The target is an HTH arsR-type domain-containing protein.

Target sequence: MEEKTDASARPIECAEKLKVLGEPIRFRLIEALQAGSMAVGDLAELLELPLMLVSHHLKVLLEYGFVQRQKEGRFVYYSLGDDVLRMNKLNLGCCELSFPASEDQRTKSGGEPL

Starting minibinder sequence: RSPYEIALELMEADEEDIERILKSEEFQEAVREIVRDLRARPPSEDDYIQAGAFAEKLAKYNAAGKGLAEEIASAFGVSLDELLERHKEFLRQ

Predicted starting complex, target first:
Amino acid sequence: MEEKTDASARPIECAEKLKVLGEPIRFRLIEALQAGSMAVGDLAELLELPLMLVSHHLKVLLEYGFVQRQKEGRFVYYSLGDDVLRMNKLNLGCCELSFPASEDQRTKSGGEPL
Amino acid sequence: RSPYEIALELMEADEEDIERILKSEEFQEAVREIVRDLRARPPSEDDYIQAGAFAEKLAKYNAAGKGLAEEIASAFGVSLDELLERHKEFLRQ
Repeated sequence: MEEKTDASARPIECAEKLKVLGEPIRFRLIEALQAGSMAVGDLAELLELPLMLVSHHLKVLLEYGFVQRQKEGRFVYYSLGDDVLRMNKLNLGCCELSFPASEDQRTKSGGEPL
Repeated sequence: RSPYEIALELMEADEEDIERILKSEEFQEAVREIVRDLRARPPSEDDYIQAGAFAEKLAKYNAAGKGLAEEIASAFGVSLDELLERHKEFLRQ
């Protein structure tokens, strides 16, 4: 078996990552973190979800490499992984997901705006 | 701080801080408050989600943590194993 070039290269591992993102709550967390780093409490408030449920799903995302965490005092902040978000695309190593947003106007701005 | 915000501190703690947090008066009072609240009214779906997650984390640390988790489960009127099973069920939904 040839050596993989990065940690995410196997088709089965890609399927597992897609299952992780397929959970609506985890997908909403990824969307919220596109705007930047957030504390668990702020994410729970934003999504109107129980604190411990948000914490659980963030740890699943952390386990699969979608997010990273940083502790500042007693607060913990989560952000998307360094290689995860580029130009509003979510990089899984095996594939990329594009998030629908107001990007339609950004795409036109990059071309020929009126 | 709410008792679940104090509980979150444990869930996000580094290994070197866990024993200190478990022994702190603030944390002990948070557990007592959670148990008191659960016993004061019929448990809701939200209670199973939040208290279940807390109990799961506690049960994984050590015997003292497991004892606290069992106390939380007793407030639901179930065993710790049953509480954790119900919690996992809600997470899958």

Nothing here is measured in a lab: the structures and all effects on binding are a model's predictions.

What happens when the binder's arginine 1 goes to methionine and tyrosine 4 to glutamate? Arg1 sits at the tip of the chain, near the like-charged target Arg74, while Tyr4, in helix 1, rests against target Met52.

Predicted affinity is lower, so the starting design remains the parent sequence, the one on which new mutations are made. The model cannot place this variant reliably. Trading an aromatic ring for a charge beside a methionine could be costly, but this round cannot separate the two mutations.

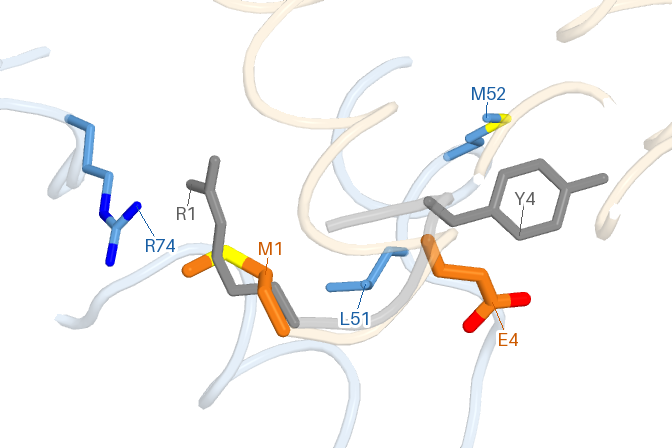
Arginine 1 to methionine and tyrosine 4 to glutamate, with old side chains in gray, new ones in orange, and target Leu51, Met52 and Arg74 in blue. In every panel, a dashed line is a polar contact in that particular model; the text goes by what most predictions agree on, which may be fewer bonds.

Does it matter if aspartate 17 changes to glutamate? Asp17, in the binder's helix 2, forms a salt bridge with target Lys71.

The variant ranks about the same, and the parent sequence stays. Glutamate keeps the negative charge, which may be all that matters here, though the modelled complex is too uncertain to show whether the bridge survives.

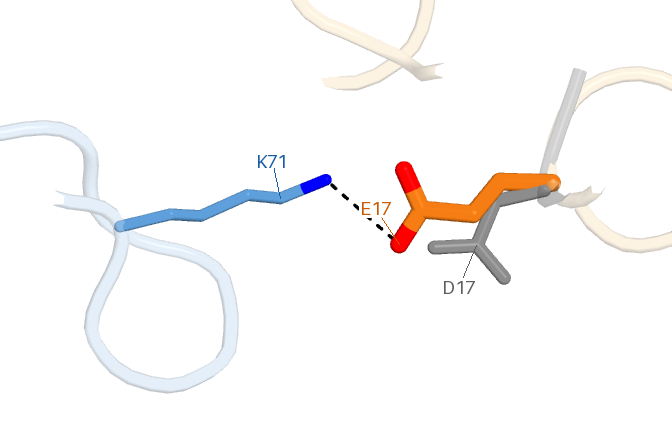
Aspartate 17 to glutamate, beside target Lys71.

What about alanine 53 to phenylalanine, together with lysine 66 to arginine? The binder's Ala53, in helix 4, touches target Met52. Its Lys66, in helix 5, has no lasting contact with the target.

The modelled interaction gets much stronger, and both mutations enter the parent sequence. Phe53 reaches across target Met52, Leu53 and His56, while Arg66 still finds no steady partner. Elsewhere, binder Phe90 settles against target Leu53, and binder Asp14 gains a salt bridge with target Arg69. The ring plausibly covers a largely nonpolar patch that a methyl group leaves open, although neither mutation is tested alone.

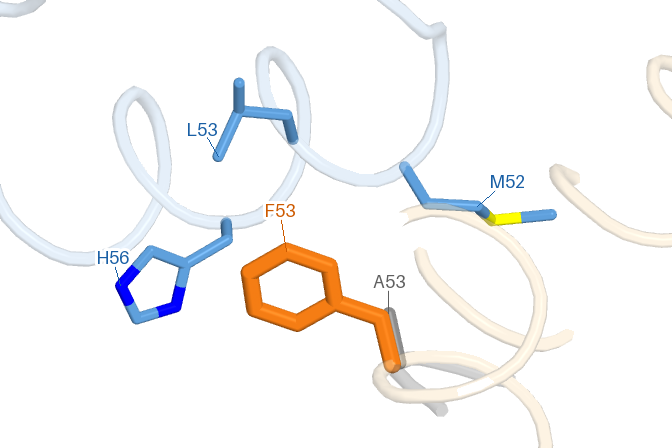
Alanine 53 to phenylalanine, with target Met52, Leu53 and His56.

How does the design respond to changing aspartate 46 to alanine? Asp46, also in the binder's helix 4, lies against target Pro50.

Predicted affinity is essentially unchanged, and the mutation is not kept. Ala46 only grazes the proline, which suggests that neither this contact nor the charge contributes much.

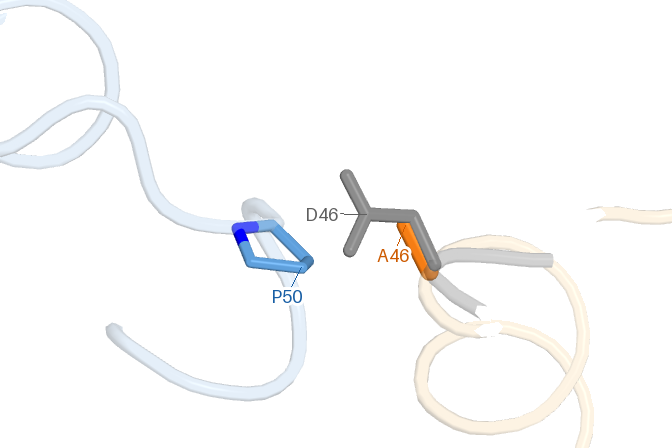
Aspartate 46 to alanine, next to target Pro50.

What does arginine 1 to methionine do on its own? In the current parent sequence, Arg1 makes no consistent contact with the target.

This mutation is expected to enhance affinity, and it is carried forward. Met1 lies against target Arg74 and Phe75, and binder Glu9 gains a salt bridge with that same arginine. A neutral, flexible side chain probably suits this spot better than a second positive charge. The result also casts suspicion on Glu4 in the first round, though the parent sequence has changed since then.

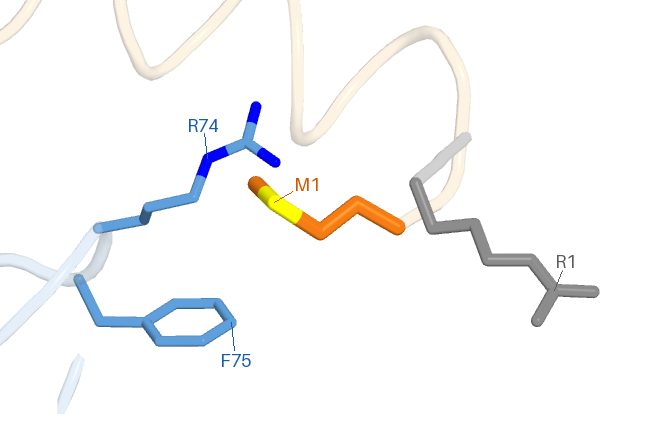
Arginine 1 to methionine, with target Arg74 and Phe75.

What if glutamine 50 is mutated to leucine? From helix 4, the binder's Gln50 presses against target Pro50 and Met52 and hydrogen-bonds to the backbone of target Leu51 and Met52.

The design ranks far worse, so Gln50 stays. No dependable bound arrangement emerges. Leucine's side chain cannot form hydrogen bonds, however, and leaving the target's backbone without its partner is a likely cost.

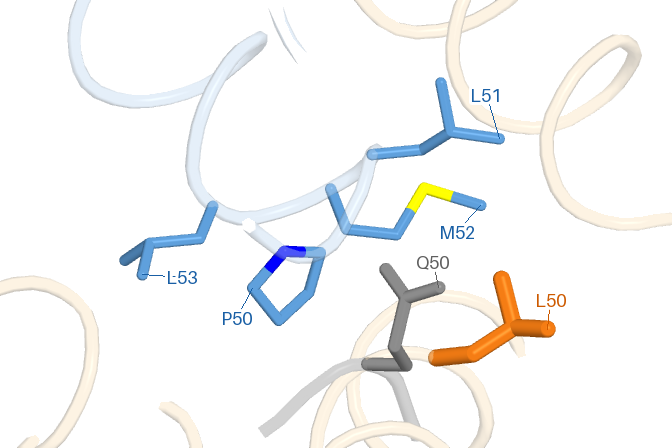
Glutamine 50 to leucine, laid onto the earlier design's pose, with target Pro50, Leu51, Met52 and Leu53.

How do glutamate 9 to glutamine and phenylalanine 53 to glutamine fare as a pair? Binder Glu9, in helix 1, makes the salt bridge to target Arg74, and Phe53 covers target Met52, Leu53 and His56.

Predicted affinity is much lower, and both mutations are dropped. The model leaves the binder's placement unresolved. One change removes a charge and the other a broad hydrophobic surface, so either or both could be responsible.

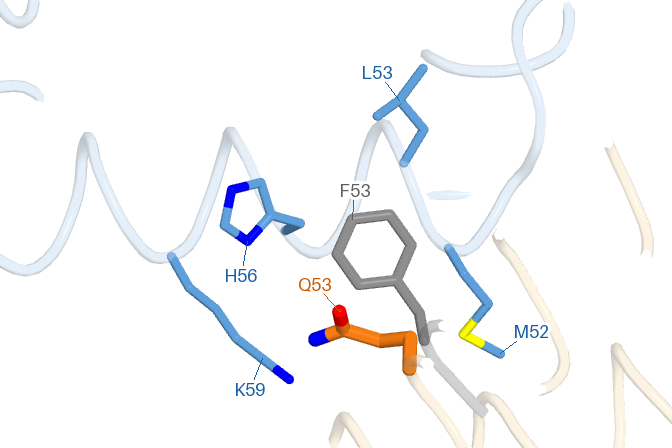
Phenylalanine 53 to glutamine, with target Met52, Leu53, His56 and Lys59.

What comes of changing glutamine 50 to asparagine? The binder's Gln50 still sits against target Pro50 and Met52, hydrogen-bonded to the main chain of target Leu51 and Met52.

The modelled interaction gets stronger, and Asn50 joins the parent sequence. It makes the same packing contacts and backbone hydrogen bonds, so these alone do not explain the gain. Asparagine carries the same amide on a side chain one carbon shorter, and may give up less freedom of movement on binding.

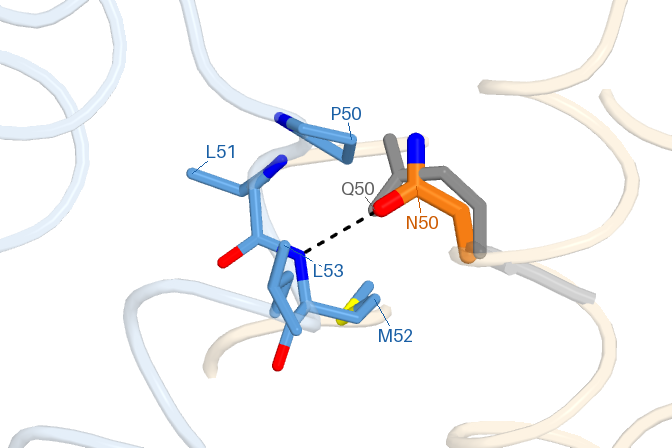
Glutamine 50 to asparagine, with target Pro50, Leu51, Met52 and Leu53.

What is the effect of glutamate 26 to asparagine? Glu26, in the binder's helix 3, has its own salt bridge to target Arg74.

The mutation is expected to reduce affinity and is set aside. Asn26 holds no stable contact with the target. Being shorter and uncharged, it presumably lacks both the reach and the attraction to engage the arginine.

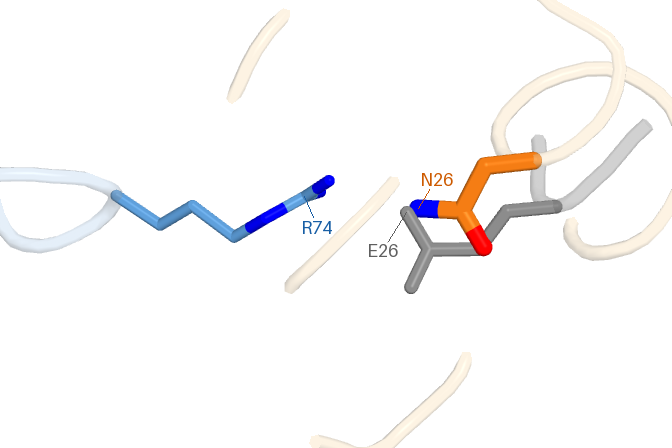
Glutamate 26 to asparagine, near target Arg74.

How does phenylalanine 53 to tryptophan compare with the parent sequence? The existing ring lies over target Met52, Leu53 and His56.

It ranks far worse, and Phe53 is retained. Trp53 touches the very same residues, so the identity of its neighbors offers no explanation. Perhaps the larger indole fits the patch less snugly or disturbs the packing around it.

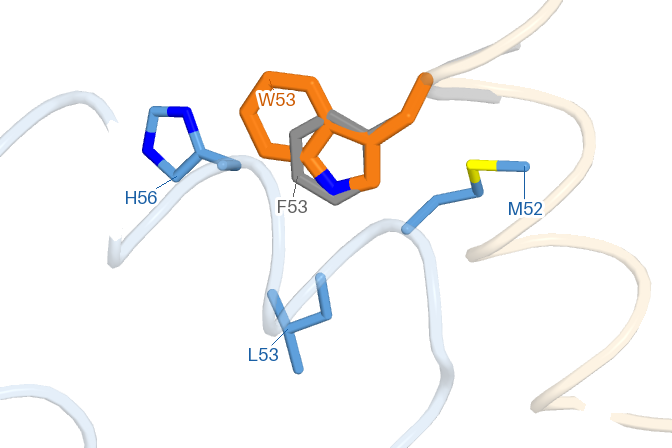
Phenylalanine 53 to tryptophan, with target Met52, Leu53 and His56.

And phenylalanine 53 to methionine? This puts a flexible hydrophobic chain where the binder's ring meets target Met52, Leu53 and His56.

The modelled interaction gets much weaker, leaving the parent sequence as it is. Met53 keeps those partners, but binder Phe90 loses its contact with target Leu53. The flat, rigid ring may both fill the patch and help seat Phe90 in a way methionine does not.

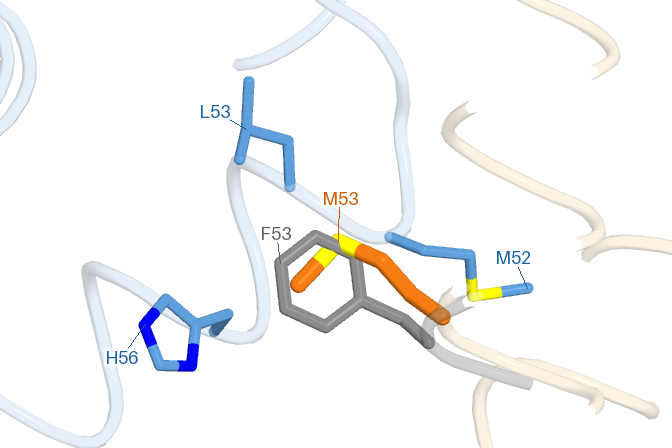
Phenylalanine 53 to methionine, beside target Met52, Leu53 and His56.

What if asparagine 50 to tyrosine accompanies phenylalanine 53 to methionine? Binder Asn50 contacts target Pro50 and Met52 and bonds to the backbone of target Leu51 and Met52, while binder Phe53 spans target Met52, Leu53 and His56.

Predicted affinity is far lower, and neither mutation is adopted. There is no trustworthy pose to inspect. Met53 alone already carries a large penalty, so Tyr50's own effect is unclear, beyond failing to make up for it.

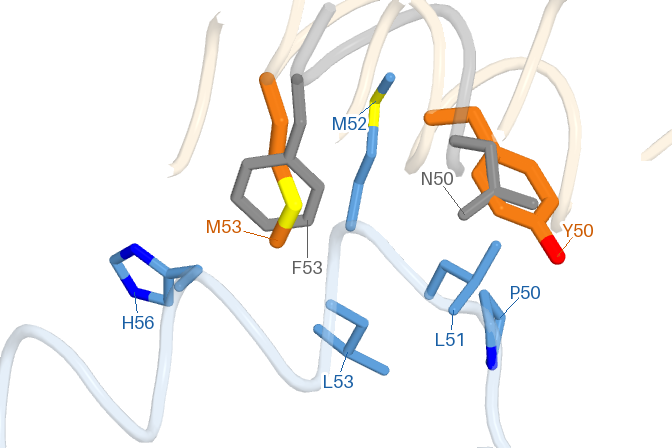
Asparagine 50 to tyrosine and phenylalanine 53 to methionine, with target Pro50, Leu51, Met52, Leu53 and His56.

What does asparagine 50 to phenylalanine do as a single mutation? The binder's Asn50 nestles against target Pro50 and Met52, its amide bonded to the target's backbone.

The variant ranks worse, so Asn50 remains. Phe50 touches only target Met52, and the backbone hydrogen bonds are gone. New contacts appear between binder Glu12 and target Val40, and between binder Phe54 and target Met52, but the extra packing apparently does not repay what the amide provided.

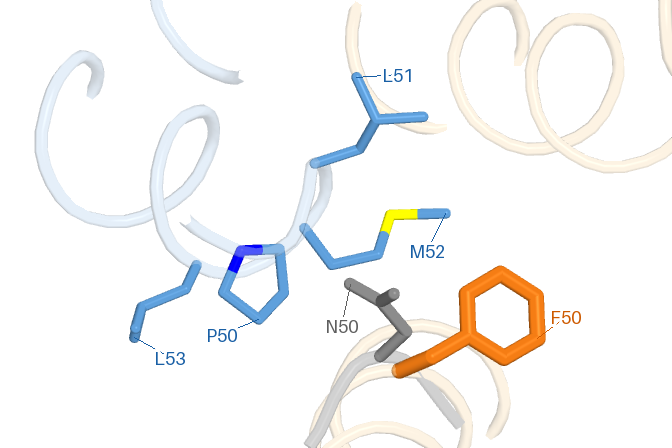
Asparagine 50 to phenylalanine, with target Pro50, Leu51, Met52 and Leu53.

Where does aspartate 14 to glutamate leave the design? Asp14, in the loop after the binder's helix 1, pairs with target Arg69.

Predicted affinity holds about level, and the parent sequence keeps Asp14. Glu14 forms the same salt bridge, suggesting that the loop and the long arginine side chain can accommodate either acid.

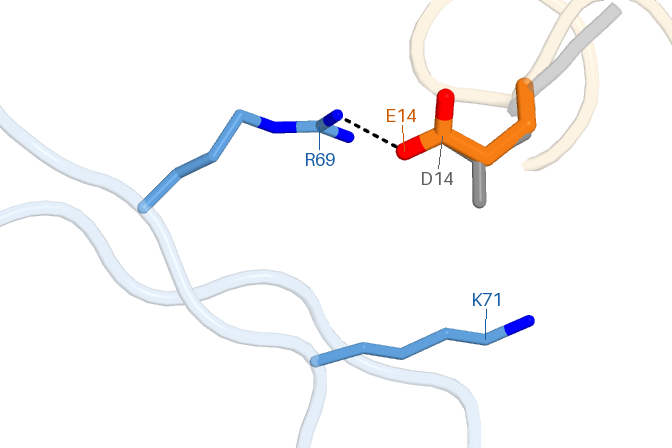
Aspartate 14 to glutamate, with target Arg69 and Lys71.

What follows from mutating phenylalanine 53 to arginine? A long, positively charged side chain takes the place of the ring that contacts target Met52, Leu53 and His56.

This is expected to reduce affinity sharply, and it is not kept. Arg53 still reaches target Met52 and His56, but misses target Leu53 and brings its charge close to target Lys59. Binder Asn50 parts from target Pro50 and binder Phe90 from target Leu53, although binder Leu8 picks up target Met52. Charge repulsion and poorer hydrophobic packing probably both contribute.

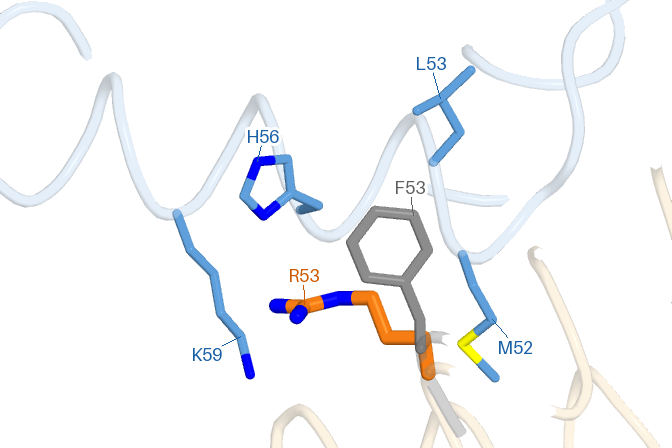
Phenylalanine 53 to arginine, with target Met52, Leu53, His56 and Lys59.

How about methionine 1 to lysine with phenylalanine 53 to leucine? Binder Met1 leans on target Arg74 and Phe75, and binder Phe53 on target Met52, Leu53 and His56.

The pair ranks far worse, and the parent sequence stands. Lys1 has no persistent target contact. The new leucine keeps the ring's partners, but binder Phe90 again loses target Leu53, while binder Tyr4 gains target Met52. A positive residue may be unwelcome near target Arg74, and leucine may fill the patch less well than the ring, but this round cannot apportion the loss.

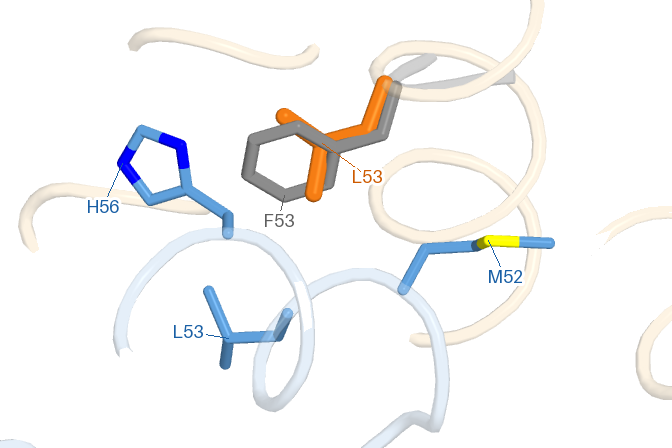
Phenylalanine 53 to leucine, with target Met52, Leu53 and His56.

The best design overall comes from the eighth round. It carries arginine 1 to methionine, glutamine 50 to asparagine, alanine 53 to phenylalanine and lysine 66 to arginine. Its predicted affinity is far higher than the starting design's, and the model is confident in its interface.

Final sequence: MSPYEIALELMEADEEDIERILKSEEFQEAVREIVRDLRARPPSEDDYINAGFFAEKLAKYNAAGRGLAEEIASAFGVSLDELLERHKEFLRQ

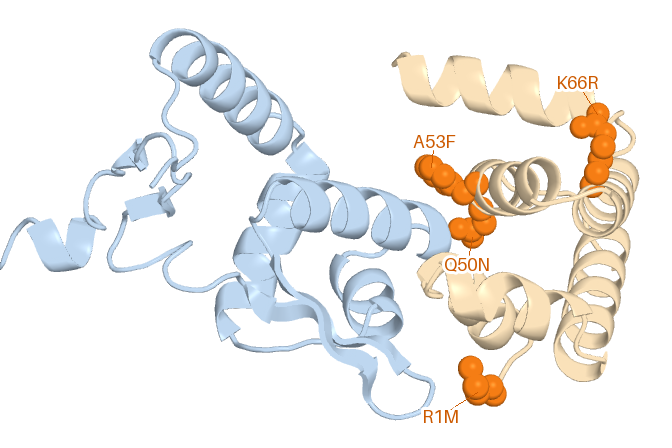
The whole final complex, with the target in pale blue, the binder in pale orange and the side chains that differ from the start as orange spheres.

So what does this target want from a binder? Above all, the predictions favor a close fit between the binder's helix 4 and the target surface running from Pro50 to His56. At binder position 53 they favor phenylalanine, with binder Ile49 and Phe90 joining it on target Leu53. Hydrophobicity alone seems insufficient, since tryptophan and methionine each rank far worse, as does the charged arginine. At binder position 50 they favor an amide that can hydrogen-bond to the target's backbone, with asparagine ahead of glutamine and both preferable to the nonpolar replacement tried against them.

Around that core, the predictions favor acidic residues facing the target's basic ones. Binder Glu9 and Glu26 pair with target Arg74, Asp14 with target Arg69, and Asp17 with target Lys71, and either acid serves at positions 14 and 17. At binder position 1, neutral methionine is preferred, resting on target Arg74 and Phe75.

Helix 1 also carries part of the modelled interface. Binder Glu5, Leu8 and Met11 supply packing, and binder Glu12 bonds to target Ser55, Arg69 and Tyr78, though no round tests these positions. Binder position 46 tolerates alanine, and Arg66 has no demonstrated role.

The predictions argue against changing the shape of the binder's Phe53, giving up the amide at position 50, neutralizing Glu26, or adding positive charge near target Arg74 or Lys59.